# Substitutions in a nanobody against a bacterial large polyvalent protein-associated domain-containing protein

The target was a large polyvalent protein-associated domain-containing protein from bacteria.

Target sequence, possibly a single domain: MDEIFHKTFTFAKQLAKGFYFGVWAKSPPQCPAFGGEVVHITREGWEHIIDDTARTRNDVLGRLFTLERAKKLLEEAAAFQDHRERTDLPQKVEYWMFEAVVAEVKIRVVVRSIAGGQKHFLSVVKKGTIEKELV

Starting nanobody, numbered sequentially like the target: QVQLAESGGGLVQPGGSLRLSCSASGGIAGFIIIGWYRQAPGKQRELVASIINLVNPVTNYADSVKGRFTISRDNVEKRVYLEMNNLKPEDTAVYYCNAQDSSGRYWGQGTQVTVSS

Predicted structure:
Amino acid sequence: MDEIFHKTFTFAKQLAKGFYFGVWAKSPPQCPAFGGEVVHITREGWEHIIDDTARTRNDVLGRLFTLERAKKLLEEAAAFQDHRERTDLPQKVEYWMFEAVVAEVKIRVVVRSIAGGQKHFLSVVKKGTIEKELV
Amino acid sequence: QVQLAESGGGLVQPGGSLRLSCSASGGIAGFIIIGWYRQAPGKQRELVASIINLVNPVTNYADSVKGRFTISRDNVEKRVYLEMNNLKPEDTAVYYCNAQDSSGRYWGQGTQVTVSS
């Protein structure tokens, strides 16, 4: 039993929520890859990250750990690495995928737009570290 | 494969000090939680100290070591330290570095700390 992990998870989630809504959402990024267009930081993005119906708590914690890196990435990225469209839905849904190393950790950030509407942050996940890849 | 390496163990008199160090083959930046556990003969492995590896890190300590032990990290040297002061015979154990990321938990091989006159 790992009681320290449970307490750490709860505490880390509280800190991340304060950052997400209290800092990031109040100063959303003007992303260079979108010509300076604002990427909105919304409740839906938060709920997607903490969704534990399909994710383990360790996976959720890892995503929360990388939120500050996602902010830096979206503020600075000159290009996205992939662009996808869902064609099986009643409305057009588009995704943009960013991958970059930020503060020595490789992350993937996904931005979504529905029906040509405002772009919003959807997810971040860790993809690796530079030093791990060198070995 | 993540490999953790501990160093700094040894034999010390009661009241003495030791500093344990932990490094990882891929560096420490990607870990969420890094910490120290210990296991004395015939006892279960127990948490000693941990650090949540945020920009502003959060530390936790077992009650038995509070005020005597300090966990810290050095982002430049990419190491986590356990500074152990005022050591007591009951601190005698094998000390293990432990790290967690989104994929799981990783353990070092352990370093022996012996506190004896």

Every structure and binding effect below was computed, and none was measured.

## Step 1: I32S

The starting nanobody could not be placed reliably on the target, so its CDR1 residue I32 had no known partners. Under I32S, predicted affinity held roughly steady. Trading a hydrophobic side chain for a small hydroxyl left the placement uncertain, and the starting design remained the incumbent.

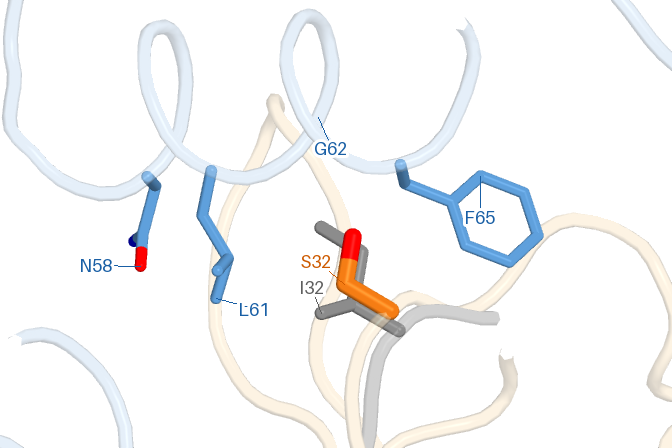
I32S near target N58, L61, G62 and F65, with the old side chain gray, the new one orange and target residues blue. In every panel, a dashed line is a polar contact in that particular model; the description keeps to bonds found in a majority of the models.

## Step 2: V58N and S103D

Neither V58 in CDR2 nor S103 in CDR3 had dependable contacts. Making the first polar and the second acidic tended to worsen predicted binding. With no trustworthy pose to explain the loss, neither could be singled out, and both were dropped.

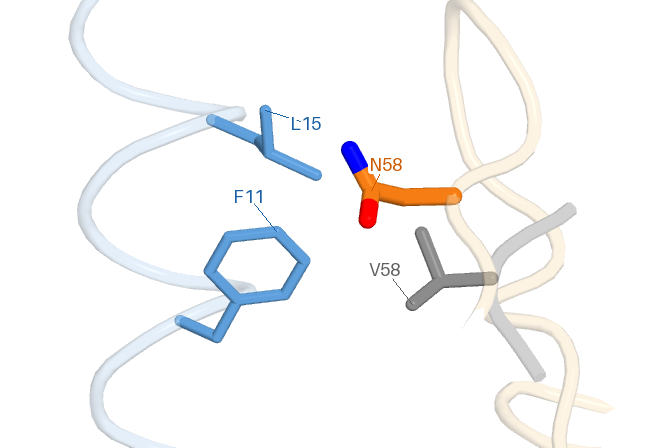
V58N near target F11 and L15.

## Step 3: S103N

Binder S103, still without known partners, became an amide. Following S103N, modelled binding was essentially unaltered. The nanobody again found no convincing orientation, and serine stayed.

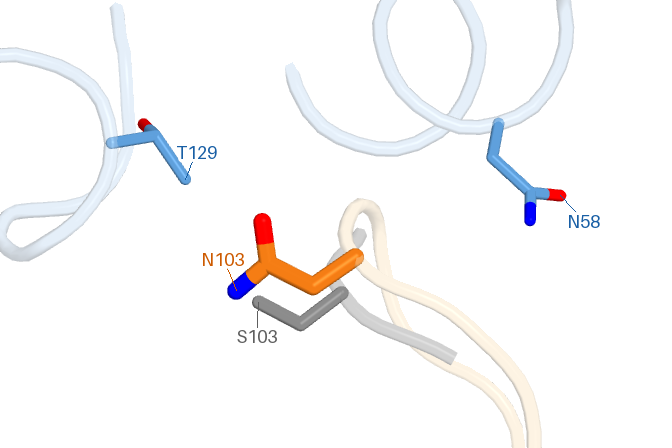
S103N near target N58 and T129.

## Step 4: G30R and F31Y

These substitutions added a positive charge and a hydroxyl to CDR1, at positions with no established contacts. With both in place, predicted binding was weaker than for the incumbent. The pose remained too uncertain to suggest why, and the pair was discarded.

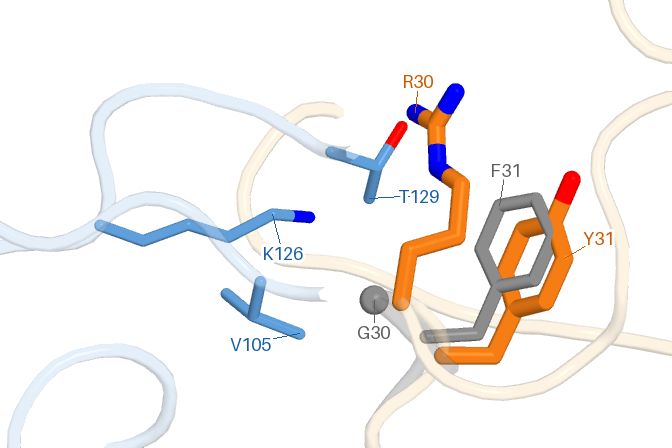
G30R and F31Y, with target V105, K126 and T129.

## Step 5: V55I and S103D

V55 in CDR2 gained a carbon and S103 in CDR3 a negative charge, neither having had an assignable partner. In this binder, the pair boosted predicted binding and gave a new incumbent with a credible pose.

I55 rested against target E68, R69 and A103, and its backbone hydrogen-bonded to E68. Binder D103 made no lasting contact. Isoleucine may have suited the nonpolar stems of those long charged side chains, but neither substitution was tested alone.

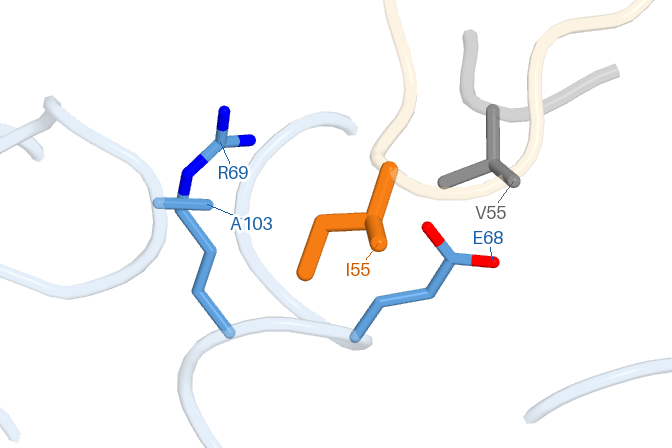
V55I with target E68, R69 and A103.

## Step 6: G30Y and L54F

In CDR1, the backbone of G30 hydrogen-bonded to target K126, while L54 in CDR2 leaned on target F65. Under the two aromatic substitutions, computed affinity held about steady.

Y30 kept the backbone bond, lay against target V105 and K126, and hydrogen-bonded to the backbone of K106. F54 reached target L15 and E68 as well as F65. The extra contact brought no net benefit, and neither was kept.

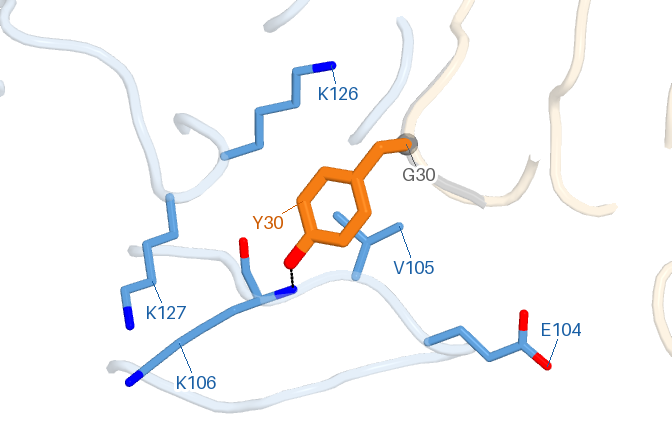
G30Y with target E104, V105, K106, K126 and K127.

## Step 7: F31L

F31 in CDR1 only grazed target F65. Replacing it with leucine tended to improve predicted binding, and the variant became the incumbent.

L31 was just as peripheral, but binder I33 gained contact with target L61 while binder I32 lost touch with G62. The benefit was probably indirect, with the smaller side chain letting the loop settle differently.

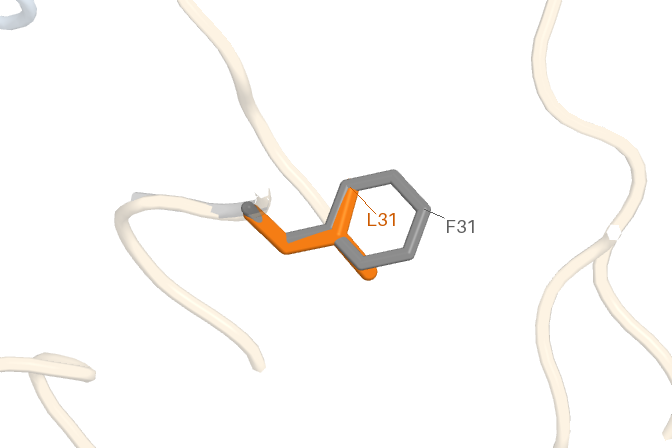
F31L, with no target residue close enough to be drawn.

## Step 8: S102D

S102 in CDR3 brushed target N58, D59, G62 and K126. Following S102D, modelled binding was enhanced, and the aspartate was carried forward.

D102 sat against target K126 and formed a salt bridge with it. Pairing with this strand lysine likely turned a loose approach into a specific attraction, despite the acidic D59 nearby.

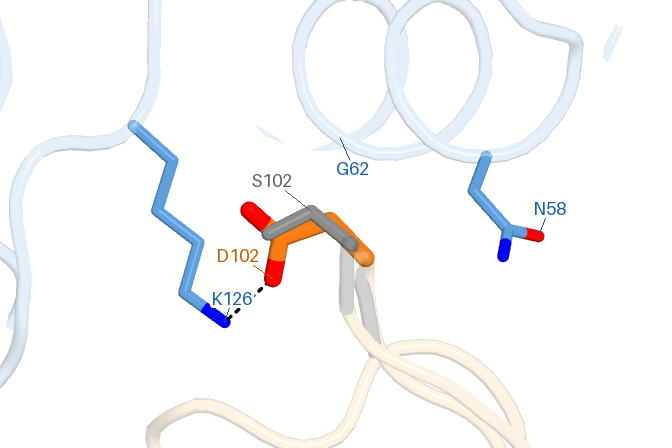
S102D with target N58, G62 and K126.

## Step 9: L31F and Q100V

L31 made only glancing contact with target F65, and Q100 in CDR3 lay against target F5 and L61. With phenylalanine restored and valine in place, predicted binding was weaker than for the incumbent, so both were rejected.

F31 stayed peripheral, and V100 kept F5 but lost L61. The backbones of binder D101 and G104 gained hydrogen bonds to target N58, and binder I32 regained G62, but D102 no longer nestled against K126. Undoing step 7 plausibly contributed, although valine's own effect could not be separated.

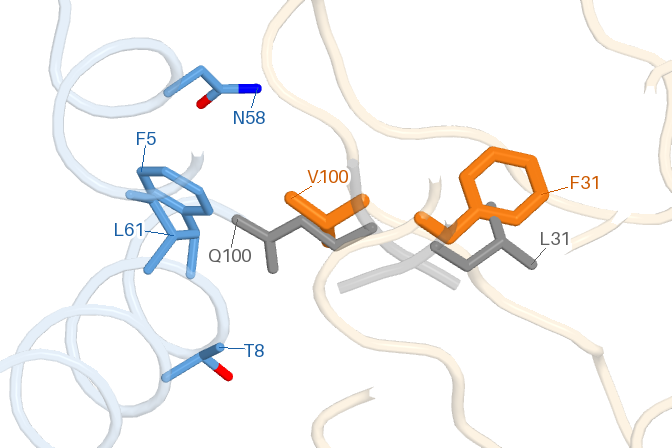
Q100V and L31F, with target F5, T8, N58 and L61.

## Step 10: L54I

L54 in CDR2 rested on target F65. In this binder, L54I reduced predicted binding, and leucine was retained.

I54 touched both F65 and E68, so lost contact did not explain the result. Leucine and phenylalanine both branch farther from the backbone, and isoleucine's earlier branch may have fitted the loop less comfortably.

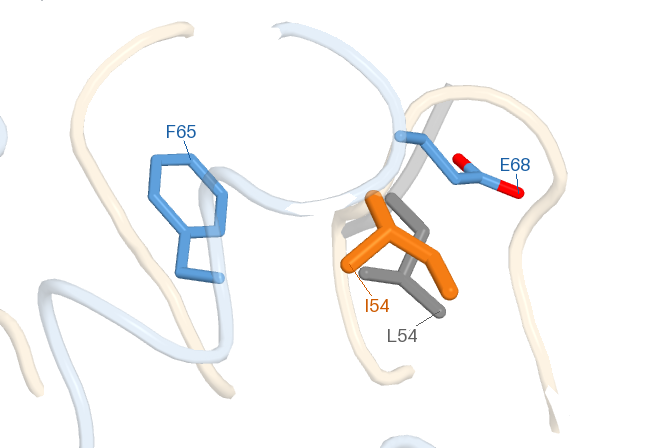
L54I with target F65 and E68.

## Step 11: R105F

R105 in CDR3 formed a salt bridge with target D2 and lay along F5. Under R105F, computed affinity stayed about level.

The ring gave up the salt bridge but contacted target I4 and F5. Hydrophobic contact with this helix apparently made up for the lost charge pair. Arginine stayed in the incumbent.

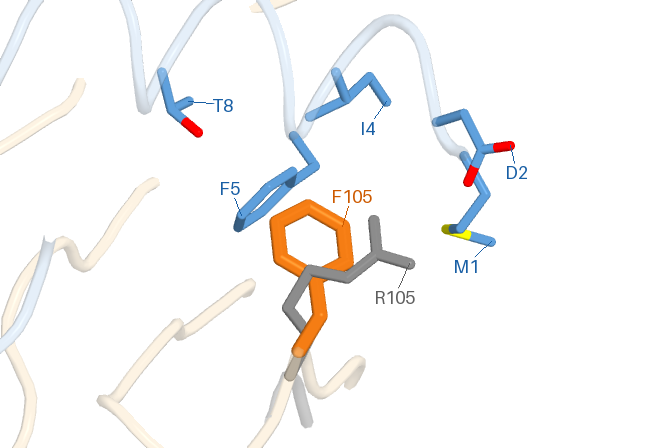
R105F with target M1, D2, I4, F5 and T8.

## Step 12: G30N

Binder G30 reached target K126 through a backbone hydrogen bond. Switching to asparagine tended to leave predicted binding alone.

N30 only skimmed K126, and binder A29 lost contact with target E104. Those interactions seemed dispensable here, but with nothing gained, glycine was kept.

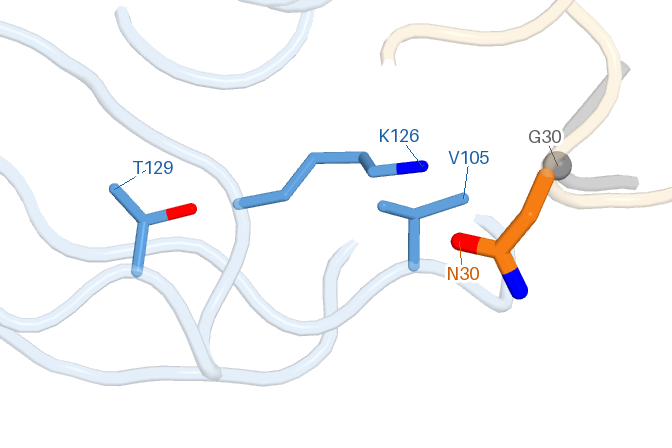
G30N with target V105, K126 and T129.

## Step 13: D102A

Binder D102 lay against target K126 and made a salt bridge with it. Following D102A, modelled binding was reduced, so aspartate remained.

A102 merely brushed target N58, D59 and G62. Since serine had also fared worse than aspartate, the charge pair was the likeliest source of this position's value.

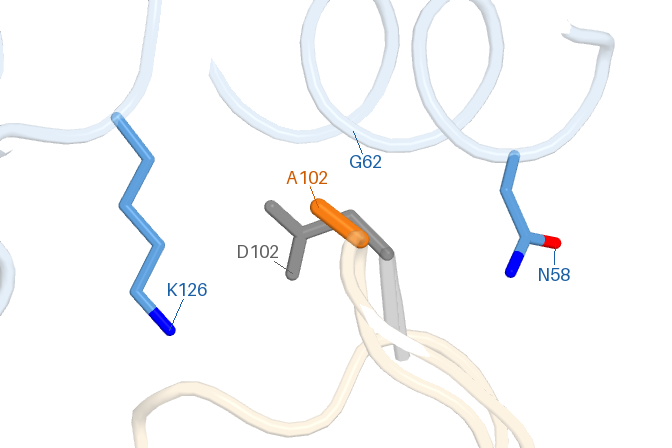
D102A with target N58, G62 and K126.

## Step 14: I52P and Q100V

I52 in CDR2 contacted target F11, A12 and L15, while Q100 in CDR3 contacted F5 and L61. With proline and valine in place, predicted binding was stronger than for the incumbent, and both were adopted.

P52 lay against target F65, and V100 held both F5 and L61. In CDR1, the I28 and A29 backbones gained hydrogen bonds to target E131, and A29 moved from target E104 to T129. Binder V58 lost F11, and D102 sat less snugly against K126. Proline may have stiffened CDR2 in a useful shape, but valine had a different companion in step 9, so neither substitution could take sole credit.

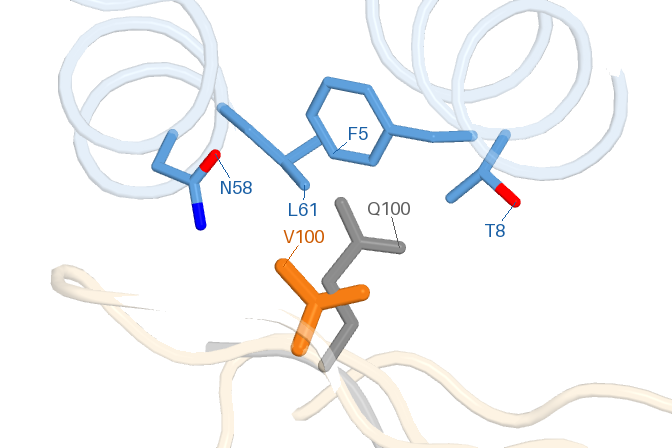
Q100V with target F5, T8, N58 and L61.

## Step 15: I32S

Binder I32 now lay against target L61, G62 and F65. In this binder, I32S boosted predicted binding and produced the next incumbent.

S32 traded those helix contacts for a hydrogen bond to target K126, while binder I28 and A29 lost their hold on E131. The hydroxyl probably gave the lysine another useful partner. The same substitution had made no difference in step 1, suggesting that it needed the pose established since then.

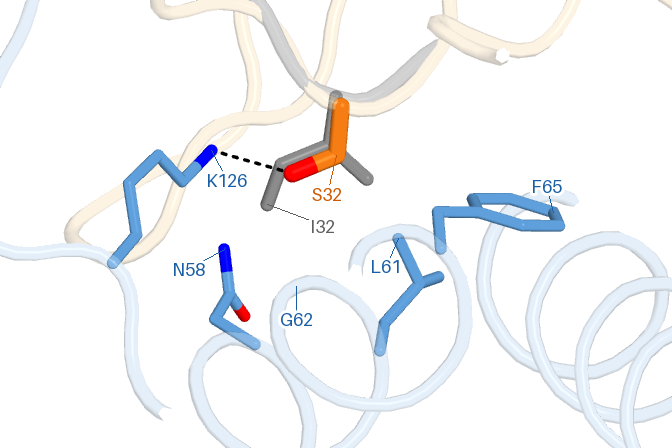
I32S with target N58, L61, G62, F65 and K126.

## Step 16: N56S

N56 in CDR2 hydrogen-bonded to target E68 through both backbone and side chain. Under N56S, predicted affinity was little changed, and asparagine stayed.

Serine preserved both kinds of bond, so either small donor seemed adequate. Elsewhere, binder A29 regained target E131 and binder I55 lost K72.

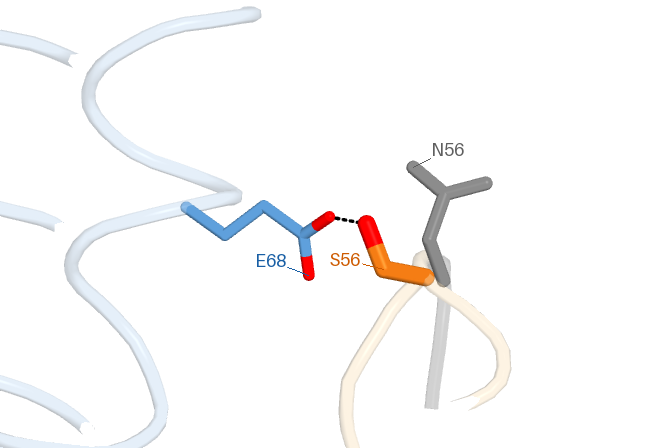
N56S with target E68.

## Step 17: I28K and R105I

I28 in CDR1 grazed target E131. R105 in CDR3 paired with target D2, lay along F5 and hydrogen-bonded to N58. Introducing lysine and isoleucine worsened predicted binding sharply, and the pair was rejected.

The pose shifted, and neither new residue kept a stable contact. Binder A29, I33 and N75 lost target T129, F11 and E104, respectively. Phenylalanine had been tolerated at 105, so losing the charge alone seemed an insufficient explanation. Isoleucine may have lacked the reach, or K28 may have disturbed CDR1.

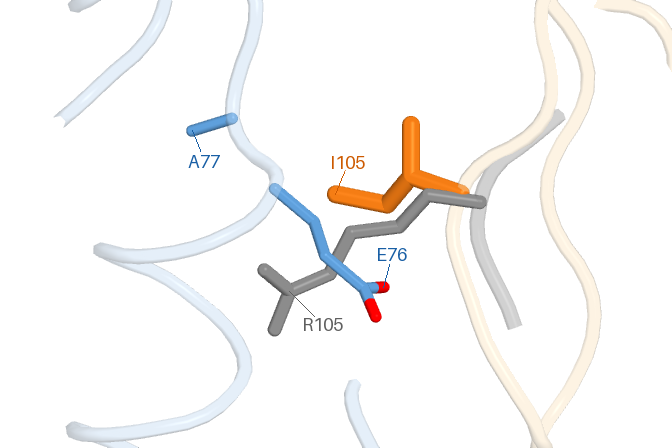
R105I with target E76 and A77, the old binder laid onto the new pose.

## Step 18: G30E

Binder G30 still made its backbone hydrogen bond to target K126. Following G30E, modelled binding was greatly reduced and the nanobody could no longer be placed reliably, so glycine stayed.

Tyrosine and asparagine had been tolerated in earlier backgrounds, which pointed to charge more than size. Repulsion from target E104 or E131 was a possible cause, though no dependable pose supported it.

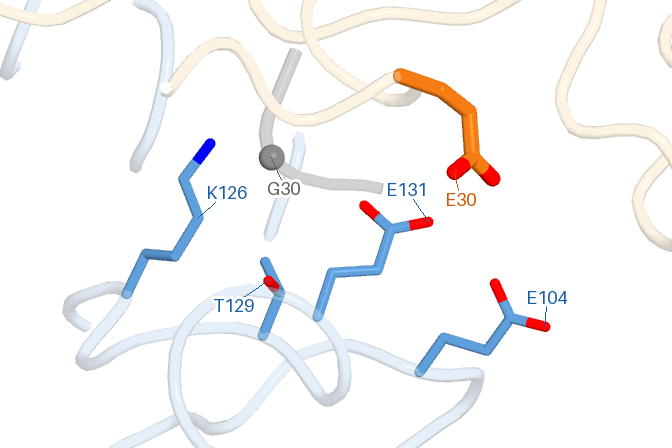
G30E with target E104, K126, T129 and E131, the variant laid onto the earlier design's pose.

## The final design and what this target wants

The best design came from step 15 and carried F31L, I32S, I52P, V55I, Q100V, S102D and S103D. It was predicted to bind far better than the start, with a confidently modelled interface.

Final sequence: QVQLAESGGGLVQPGGSLRLSCSASGGIAGLSIIGWYRQAPGKQRELVASIPNLINPVTNYADSVKGRFTISRDNVEKRVYLEMNNLKPEDTAVYYCNAVDDDGRYWGQGTQVTVSS

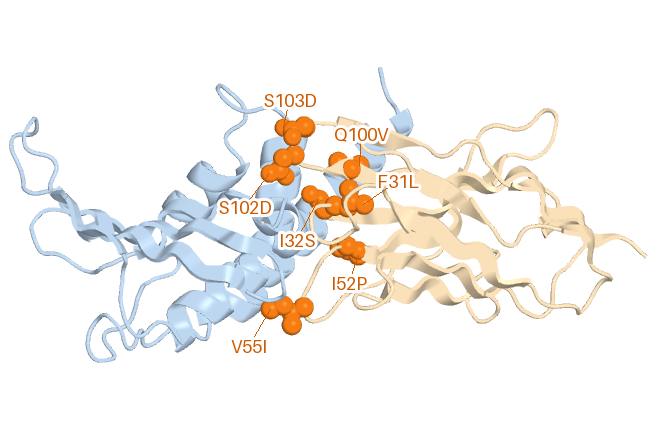
The whole final complex, with the target pale blue, the binder pale orange and side chains that differ from the start as orange spheres.

The predictions favored polar partners for target K126: an aspartate at binder position 102, a small hydroxyl at 32 and the backbone of G30. Each of those side chains helped as a single substitution.

The target's helical face favored mostly nonpolar partners. Binder I33 covered T8, F11 and F65, P52 and L54 met F65, V58 met L15, and V100 met F5. Around target E68 and R69, the models favored I55 flanked by hydrogen-bonding residues, N53 and either asparagine or serine at 56. Position 105 accepted arginine or an aromatic ring against target F5, and the backbones of binder D101 and G104 bonded to N58. The framework also took part, with Y37 and W107 on target I4, N60 on F11, N75 on E104 and K78 paired with E131, although none of these was varied.

The predictions argued against glutamate at binder position 30, phenylalanine in place of leucine at 31, isoleucine at 54, losing the acid at 102, and combining I28K with R105I. They also showed that added contact did not by itself improve a design, and that a substitution could fare differently once its surroundings had changed.